Researcher: The target is a lysozyme from an unclassified Caudoviricetes phage: MALLRLAKTESFDGRAVYVKTNPIAYNDAKHGVAKIVMPHTHALDAPKADAGKVYGLELNSEVEIQGRVGRFLKIKELQKGKQVYVTGNRAYIVL

The starting binder is a nanobody: QVQLVESGGGLVQPGRSLRLSCAASGYTISGSLVAWYRQAPGKQRELVASISSDGSTYYADSVKGRFTISRDNGKNTVYLQMNSLKPEDTAVYYCNVPDEDYWGQGTQVTVSS

Predicted starting complex, target first:
């Protein structure tokens, strides 16, 4: 389910801080080379948050994306002939 | 409703230690990945350390061996123990729950002789 939160912007460059949260940002792109930006990121066996973990994706590594299912990205390289997915959350992965 | 409140920052001399706390309210953090980021003026925010729900940890190379992340689920709090502080550790430190995009307000750490 796509949830759009209104962004609250915090300034940390010597200015007063007035907001506590930012909206979750997801990748919109369906293709491209993505970079892993959070440790503990995994390739998943289904496009859902509680999916089975297939393998770990190393911080700063790159993975090619060949599609999207909702808030999840399809990894181009299949695992034993099966599609694997990764979160589209930009805290974890950035195209 | 949900708050992450960082505390424990301050001005210290090089070589000293500080312990930062990230206390959560309105949200139980025991099942969540929690990350510490820092940002110095004029620089991009960088990931410093993280702890997953299963206790697995990550540290940036610049802090490995000096910083330790831990959690106390009974107090709904995550800590960053910072030993052997250097001037380059000077920054505002933020805790974050990436899955919910919750951020604290930040706590200033200044390491200066």
């Amino acid at each position: 389910m796509a949830l759009l939160r209104l962004a609250k912007t915090e300034s940390f460059d010597g200015r007063a801080v007035y907001v506590k949260t930012n909206p979750i940002a997801y990748n919109d792109a369906k293709h491209g080379v993505a970079k892993i930006v959070m440790p503990h990121t995994h390739a998943l066996d289904a496009p859902k948050a509680d999916a089975g973990k297939v393998y770990g994706l190393e911080l700063n590594s790159e993975v090619e994306i060949q599609g999207r299912v909702g808030r999840f990205l399809k990894i181009k390289e299949l695992q034993k002939g099966k599609q694997v997915y990764v979160t589209g959350n930009r805290a974890y992965i950035v195209l | 409703q949900v708050q992450l409140v960082e505390s424990g920052g301050g001005l210290v001399q090089p070589g000293r230690s500080l312990r930062l706390s990230c206390a959560a309210s309105g949200y139980t953090i025991s099942g969540s990945l929690v990350a510490w980021y820092r940002q110095a003026p004029g620089k991009q925010r960088e990931l410093v350390a993280s702890i997953s729900s299963d206790g697995s940890t990550y540290y940036a190379d610049s802090v490995k061996g000096r910083f330790t992340i831990s959690r106390d689920n009974g107090k709904n709090t995550v800590y960053l123990q910072m030993n052997s502080l250097k001037p380059e550790d000077t920054a505002v430190y933020y805790c974050n729950v990436p899955d919910e995009d919750y951020w604290g307000q930040g706590t200033q750490v200044t390491v200066s002789s």

Numbering runs sequentially along each chain, without an antibody scheme. Where does the nanobody sit?

Modeller: Mostly on target loops. Its Leu33, Leu47, Ser50, Ser52 and Tyr58 gather around the target's Met38, Pro39, His40 and Leu59. Its CDR3 loop reaches the target's Pro23, Ile24, Met38, Asn89 and Tyr92. Every structure and outcome here is computed, with no measurement behind it.

Researcher: We compare each candidate with the baseline, the best design so far. In CDR2, Asp54 has no lasting target contact and Ser56 only grazes the target's His40. Predict the consequence of Asp54 to Glu with Ser56 to Glu.

Modeller: Probably stronger engagement, and this becomes the baseline. Glu54 forms a salt bridge with the target's Lys53, and Glu56 rests against His40. Longer side chains plausibly bridge gaps the originals could not, though their separate contributions are unknown.

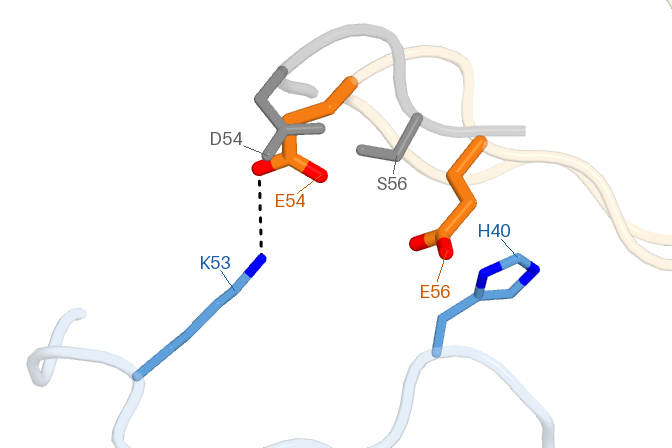
Asp54 to Glu and Ser56 to Glu near His40 and Lys53, with old side chains gray, new ones orange and target residues blue. Dashes in these pictures mark polar contacts in a single prediction; the description keeps to bonds found in a majority of the models.

Researcher: Ser50, in CDR2, hydrogen-bonds to the target's His40. Does Ser50 to Leu make a weaker binder?

Modeller: Yes, far weaker by prediction, with no reliable placement on the target. Leucine cannot supply that hydrogen bond, and its bulk may crowd the histidine.

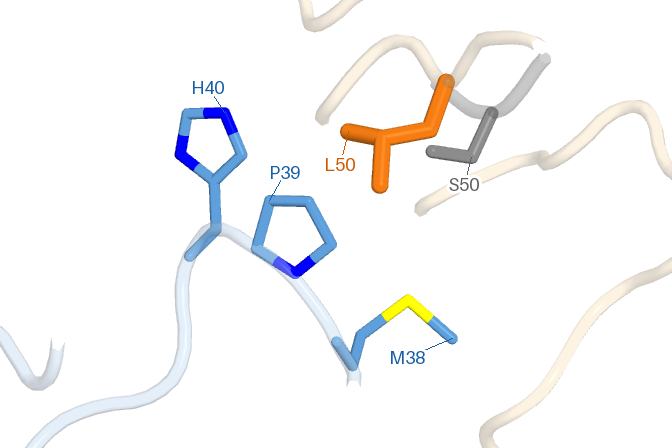
Ser50 to Leu beside the target's Met38, Pro39 and His40.

Researcher: Also in CDR2, Ser52 lies against the target's His40 and Thr57 brushes it. Briefly, what is the expected effect of Ser52 to Thr with Thr57 to Ile?

Modeller: Essentially none is expected, so the baseline stays. Both new residues meet His40 much as the old ones do, suggesting that the extra carbon adds little. The salt bridge from Glu54 to the target's Lys53 disappears without an evident net cost.

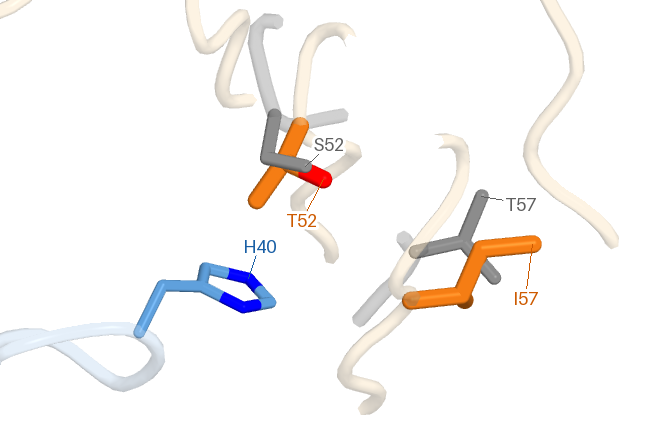
Ser52 to Thr and Thr57 to Ile near the target's His40.

Researcher: Ala35, in CDR1, just reaches the target's Met38, while Tyr58, in CDR2, covers its Pro39 and Leu59. Would Ala35 to Tyr with Tyr58 to Val bind weaker or stronger than the baseline?

Modeller: Much weaker, most likely, and its position on the target is uncertain. Valine may be too short to cover that nonpolar patch, or tyrosine too large for alanine's space. Either could be responsible.

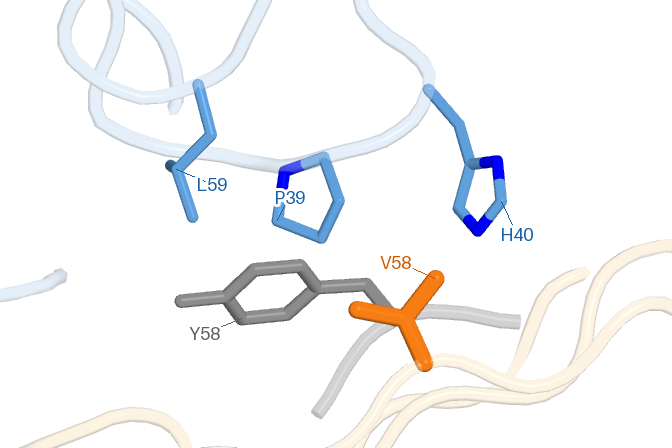
Tyr58 to Val beside the target's Pro39, His40 and Leu59.

Researcher: Pro98, in CDR3, nestles against the target's Met38 and Tyr92, and its backbone hydrogen-bonds to the target's Asn89. Explain what Pro98 to Ala does.

Modeller: It severely impairs predicted binding, leaving no dependable docking. Proline's ring provides nonpolar surface and restrains the backbone, so alanine probably sacrifices both packing and loop shape.

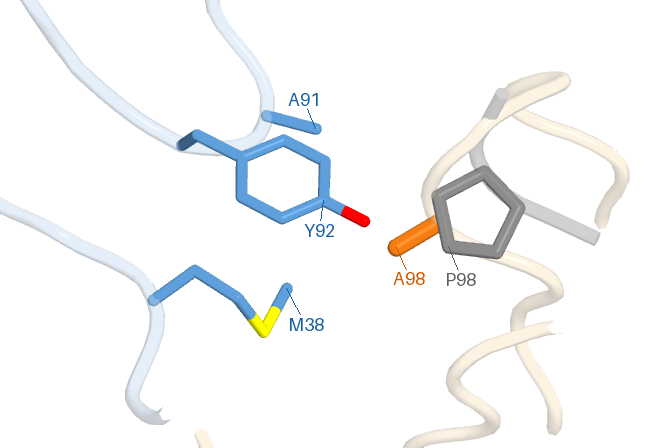
Pro98 to Ala among the target's Met38, Ala91 and Tyr92.

Researcher: Leu33, in CDR1, presses on the target's Met38 and His40, and Ser52 meets the same histidine. What do you predict for Leu33 to Trp with Ser52 to Ala?

Modeller: Probably far weaker engagement, without a well-defined complex. Tryptophan may overfill leucine's space, but alanine also removes a hydroxyl beside His40, so the cause is unresolved.

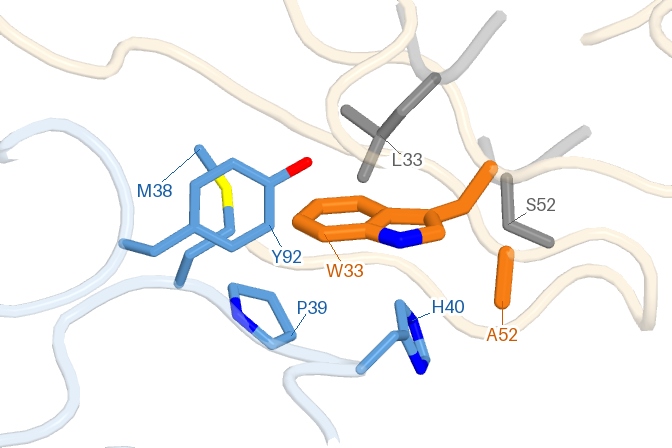
Leu33 to Trp and Ser52 to Ala near the target's Met38, Pro39, His40 and Tyr92.

Researcher: In CDR3, Asp99 leans on the target's Tyr92 and hydrogen-bonds to it, while Glu100 skims the target's Ile24. Is binding weaker with Asp99 to Tyr and Glu100 to Arg?

Modeller: Yes, predicted to be much weaker, with no trustworthy arrangement. The pair removes two negative charges and adds a positive one, which might disturb the loop and its bond to Tyr92.

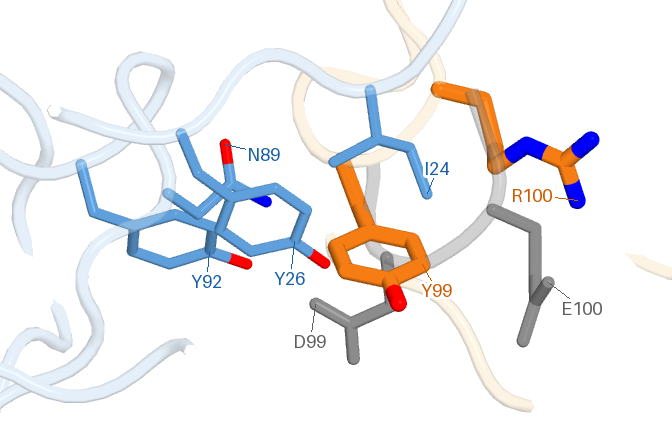
Asp99 to Tyr and Glu100 to Arg near the target's Ile24, Tyr26, Asn89 and Tyr92.

Researcher: In short, what should I expect from Ser52 to Thr alone, where serine lies against the target's His40?

Modeller: No appreciable effect is expected, and we keep serine. Threonine preserves the contact, apparently finding room for its methyl group. Glu54 again loses its salt bridge to the target's Lys53, so that bridge seems dispensable.

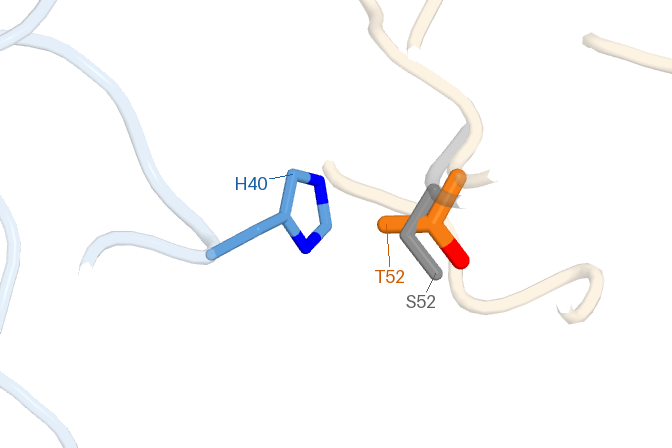
Ser52 to Thr beside the target's His40.

Researcher: Leu33 contacts the target's Met38 and His40, and in the baseline CDR3's Asp101 rests on the target's Ile24. Would Leu33 to Tyr with Asp101 to Ser be weaker or stronger?

Modeller: Far weaker, most likely, with no convincing fit. A rigid ring may suit position 33 poorly, and serine may fall short of the target loop, but the pair cannot separate these ideas.

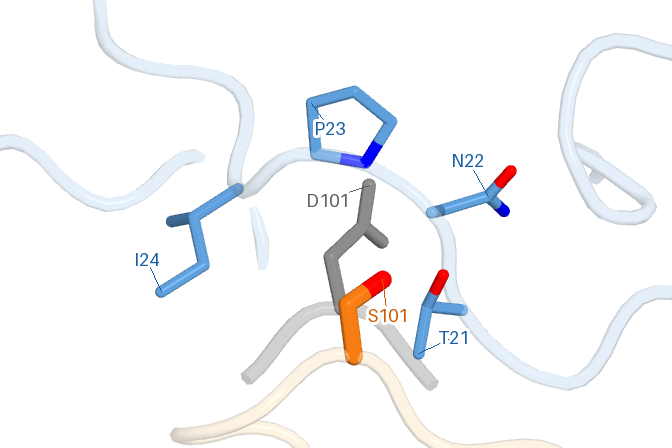
Asp101 to Ser beside the target's Thr21, Asn22, Pro23 and Ile24.

Researcher: Explain the effect of Pro98 to Ile with Asp101 to His. The proline meets the target's Met38, Tyr92 and Asn89, and the aspartate its Ile24.

Modeller: Modelled binding is badly impaired, and the docking is unreliable. Isoleucine is nonpolar but lacks proline's backbone restraint. Given the alanine result, losing proline might be enough, so this says little about histidine.

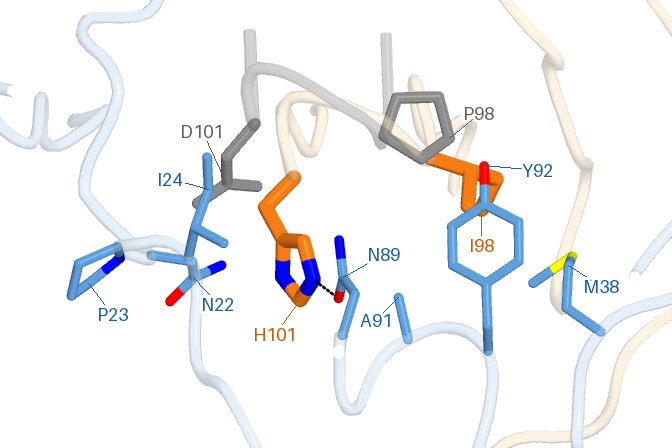
Pro98 to Ile and Asp101 to His with target residues including Pro23, Ile24, Met38 and Tyr92.

Researcher: Thr57 only brushes the target's His40. Predict the consequence of Thr57 to Ile alone.

Modeller: Probably no change in engagement, so threonine stays. The nanobody shifts on the target, but isoleucine remains marginal to His40. Threonine's hydroxyl appears unimportant here.

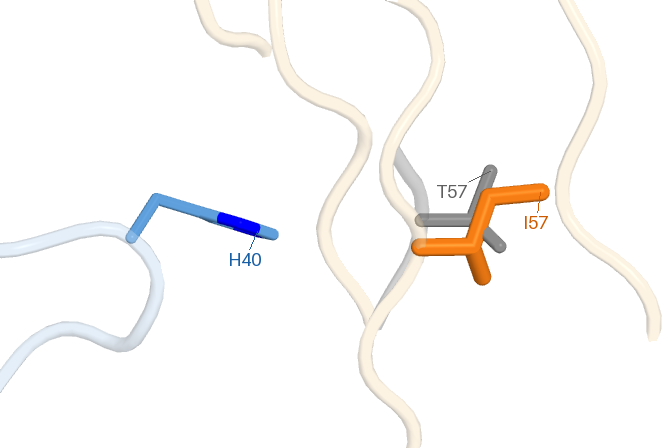
Thr57 to Ile near the target's His40.

Researcher: Asp99 has both packing and a hydrogen bond with the target's Tyr92. Does Asp99 to Tyr, by itself, weaken binding?

Modeller: Yes, greatly in the prediction, and no clear binding position emerges. This mutation is damaging even without Arg100. Tyrosine perhaps gives up aspartate's hydrogen bond without fitting well enough to compensate.

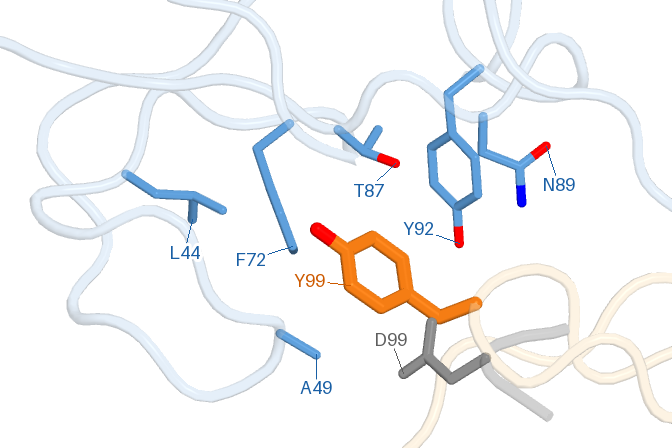
Asp99 to Tyr with target residues including Ala49, Thr87, Asn89 and Tyr92.

Researcher: Briefly, what is the expected effect of Leu33 to Lys, where leucine meets the target's Met38 and His40?

Modeller: It is expected to diminish binding sharply, leaving the complex poorly defined. Leucine's branched hydrocarbon suits a methionine neighbour, whereas lysine probably brings a charge where it is hard to hydrate.

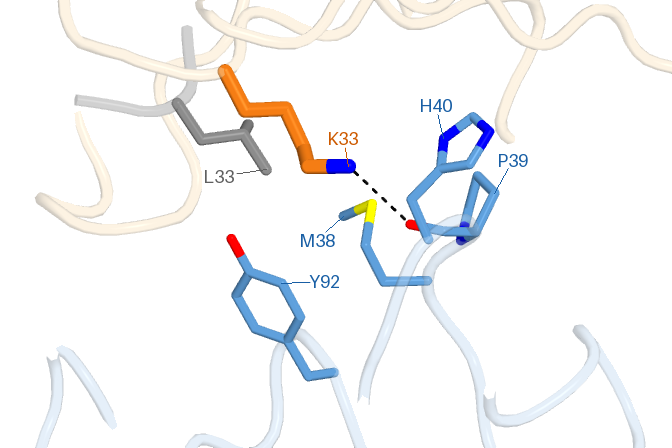
Leu33 to Lys among the target's Met38, Pro39, His40 and Tyr92.

Researcher: Glu56 rests on the target's His40, and Pro98 meets its Met38, Tyr92 and Asn89. Would Glu56 to Phe with Pro98 to Ile be weaker or stronger?

Modeller: Much weaker, most likely, with no reliable orientation. Every replacement of Pro98 so far gives this result, so losing the ring is a plausible cause. Phenylalanine's own effect is unknown.

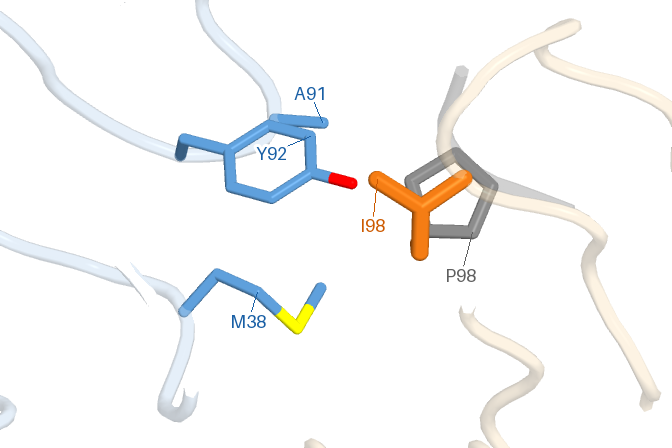
Pro98 to Ile, laid onto the baseline's pose, with the target's Met38, Ala91 and Tyr92.

Researcher: Explain what Leu33 to Arg with Tyr58 to Val does. Leucine touches the target's Met38 and His40, and tyrosine its Pro39 and Leu59.

Modeller: It strongly impairs predicted binding, and the placement is doubtful. Arginine may share lysine's charge problem, while valine offers less surface to Pro39 and Leu59. Neither mutation is isolated.

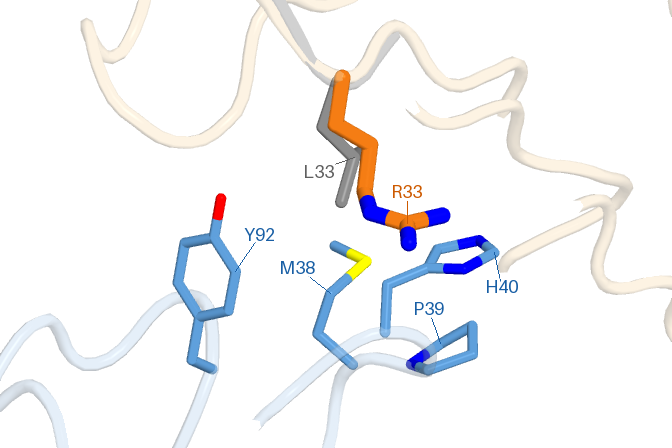
Leu33 to Arg, laid onto the baseline's pose, with the target's Met38, Pro39, His40 and Tyr92.

Researcher: Leu33 lies on the target's Met38 and His40, while CDR2's Ile51 hardly reaches His40. Predict the consequence of Leu33 to Tyr with Ile51 to Lys.

Modeller: Probably far weaker engagement, without a credible docking. Tyrosine may again crowd the site. However, Ile51 usually faces a nanobody's core, so lysine there could unsettle the binder itself.

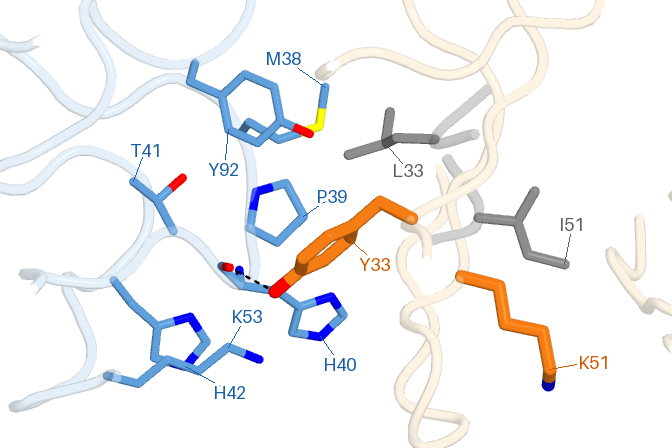
Leu33 to Tyr and Ile51 to Lys with target residues including Met38, His40, Lys53 and Tyr92.

Researcher: Asp101 rests on the target's Ile24. Does Asp101 to Asn make a weaker binder?

Modeller: No, it is predicted to be far stronger, and it becomes the baseline. Asn101 settles against the target's Asn22 and hydrogen-bonds to the backbone of its Pro23. Asparagine is about aspartate's size, but its neutral amide can donate a hydrogen bond to a backbone carbonyl, which a charged carboxylate cannot. That probably explains the gain.

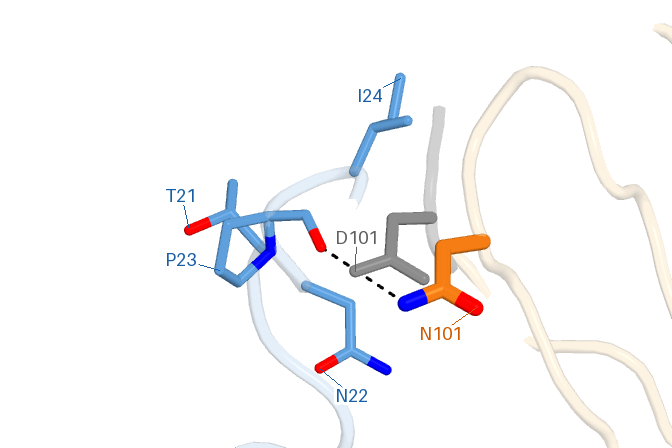
Asp101 to Asn beside the target's Thr21, Asn22, Pro23 and Ile24.

Researcher: Leu33 still contacts the target's Met38 and His40, and Asp99 still touches and hydrogen-bonds to its Tyr92. In short, what should I expect from Leu33 to Ile with Asp99 to Trp?

Modeller: The pair is expected to enhance binding, and both join Asn101 in the baseline. Ile33 keeps leucine's contacts and adds Tyr92. Trp99 spreads over the target's Ala49, Thr87 and Tyr92, with backbone hydrogen bonds to Asn89 and Tyr92, while Pro98 loses its bond to Asn89.

Broader packing plausibly helps, though neither mutation can take sole credit. The contrast with tyrosine at 99 could reflect ring shape, or the presence of Ile33 and Asn101.

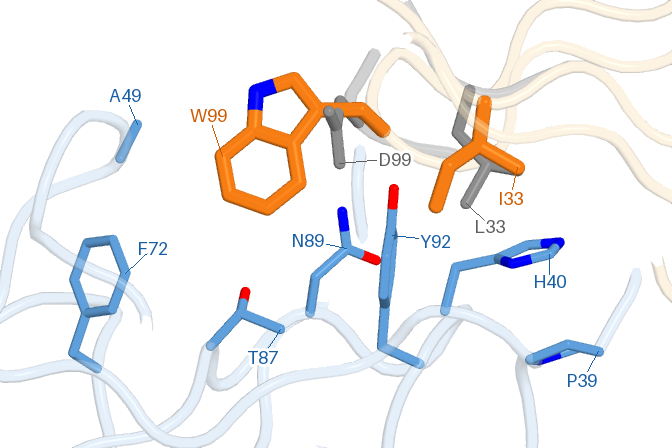
Leu33 to Ile and Asp99 to Trp with target residues including His40, Ala49, Thr87, Asn89 and Tyr92.

Researcher: Thr57 grazes the target's His40, and CDR3's Tyr102 has no persistent target contact. Would Thr57 to Phe with Tyr102 to Arg be weaker or stronger?

Modeller: Far weaker, most likely, so neither is kept. Phe57 still only skims His40, and Arg102 finds no steady partner. The nanobody shifts, and Trp99 loses its backbone hydrogen bond to the target's Tyr92. The effect may be indirect, since the mutated residues' own contacts do not explain it.

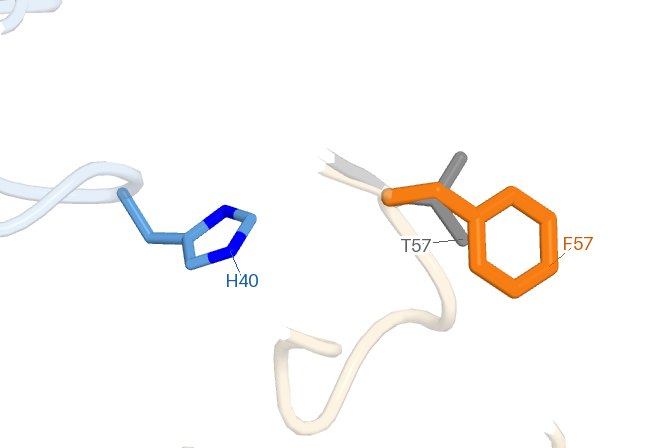
Thr57 to Phe near the target's His40.

Researcher: Which design comes out best overall?

Modeller: The one carrying Leu33 to Ile, Asp54 to Glu, Ser56 to Glu, Asp99 to Trp and Asp101 to Asn. Its modelled interface is confident, and it is predicted to bind far better than the start.

Its sequence is: QVQLVESGGGLVQPGRSLRLSCAASGYTISGSIVAWYRQAPGKQRELVASISSEGETYYADSVKGRFTISRDNGKNTVYLQMNSLKPEDTAVYYCNVPWENYWGQGTQVTVSS

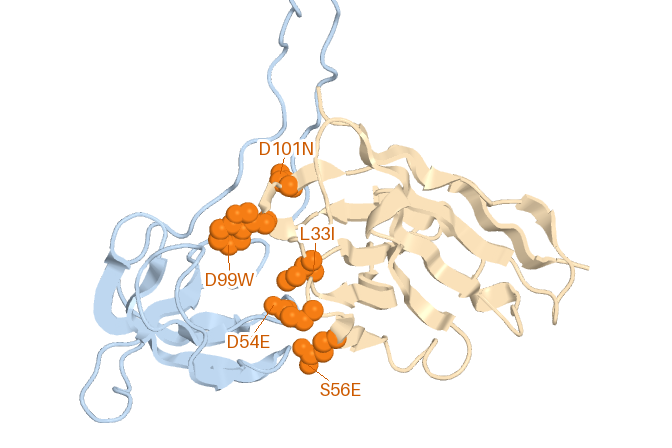
The whole final complex, with the target pale blue, the binder pale orange and side chains that differ from the start as orange spheres.

Researcher: What does this target want from a binder?

Modeller: The predictions favor a close fit around the target's Met38, Pro39 and His40. That means a medium-sized aliphatic residue at binder position 33, serine at 50 for its hydrogen bond, and serine or threonine at 52. The binder's Leu47 and Tyr58 cover Pro39, with Tyr58 also reaching the target's Leu59. Glutamates at 54 and 56 are favored as a pair. In the final model Glu56 hydrogen-bonds to His40, while Glu54's bridge to the target's Lys53 looks optional.

In CDR3, they favor proline at 98 against the target's Met38 and Tyr92. Tryptophan at 99, alongside Ile33, extends coverage to the target's Ala49 and Thr87. The clearest single gain is asparagine at 101, a neutral hydrogen-bond donor facing the backbone of the target's Pro23.

They disfavor lysine at 33, leucine at 50, alanine at 98 and, at least in the earlier baseline, tyrosine at 99. Evidence from paired mutations alone also cautions against aromatics or arginine at 33, valine at 58, isoleucine at 98, and phenylalanine at 57 combined with arginine at 102.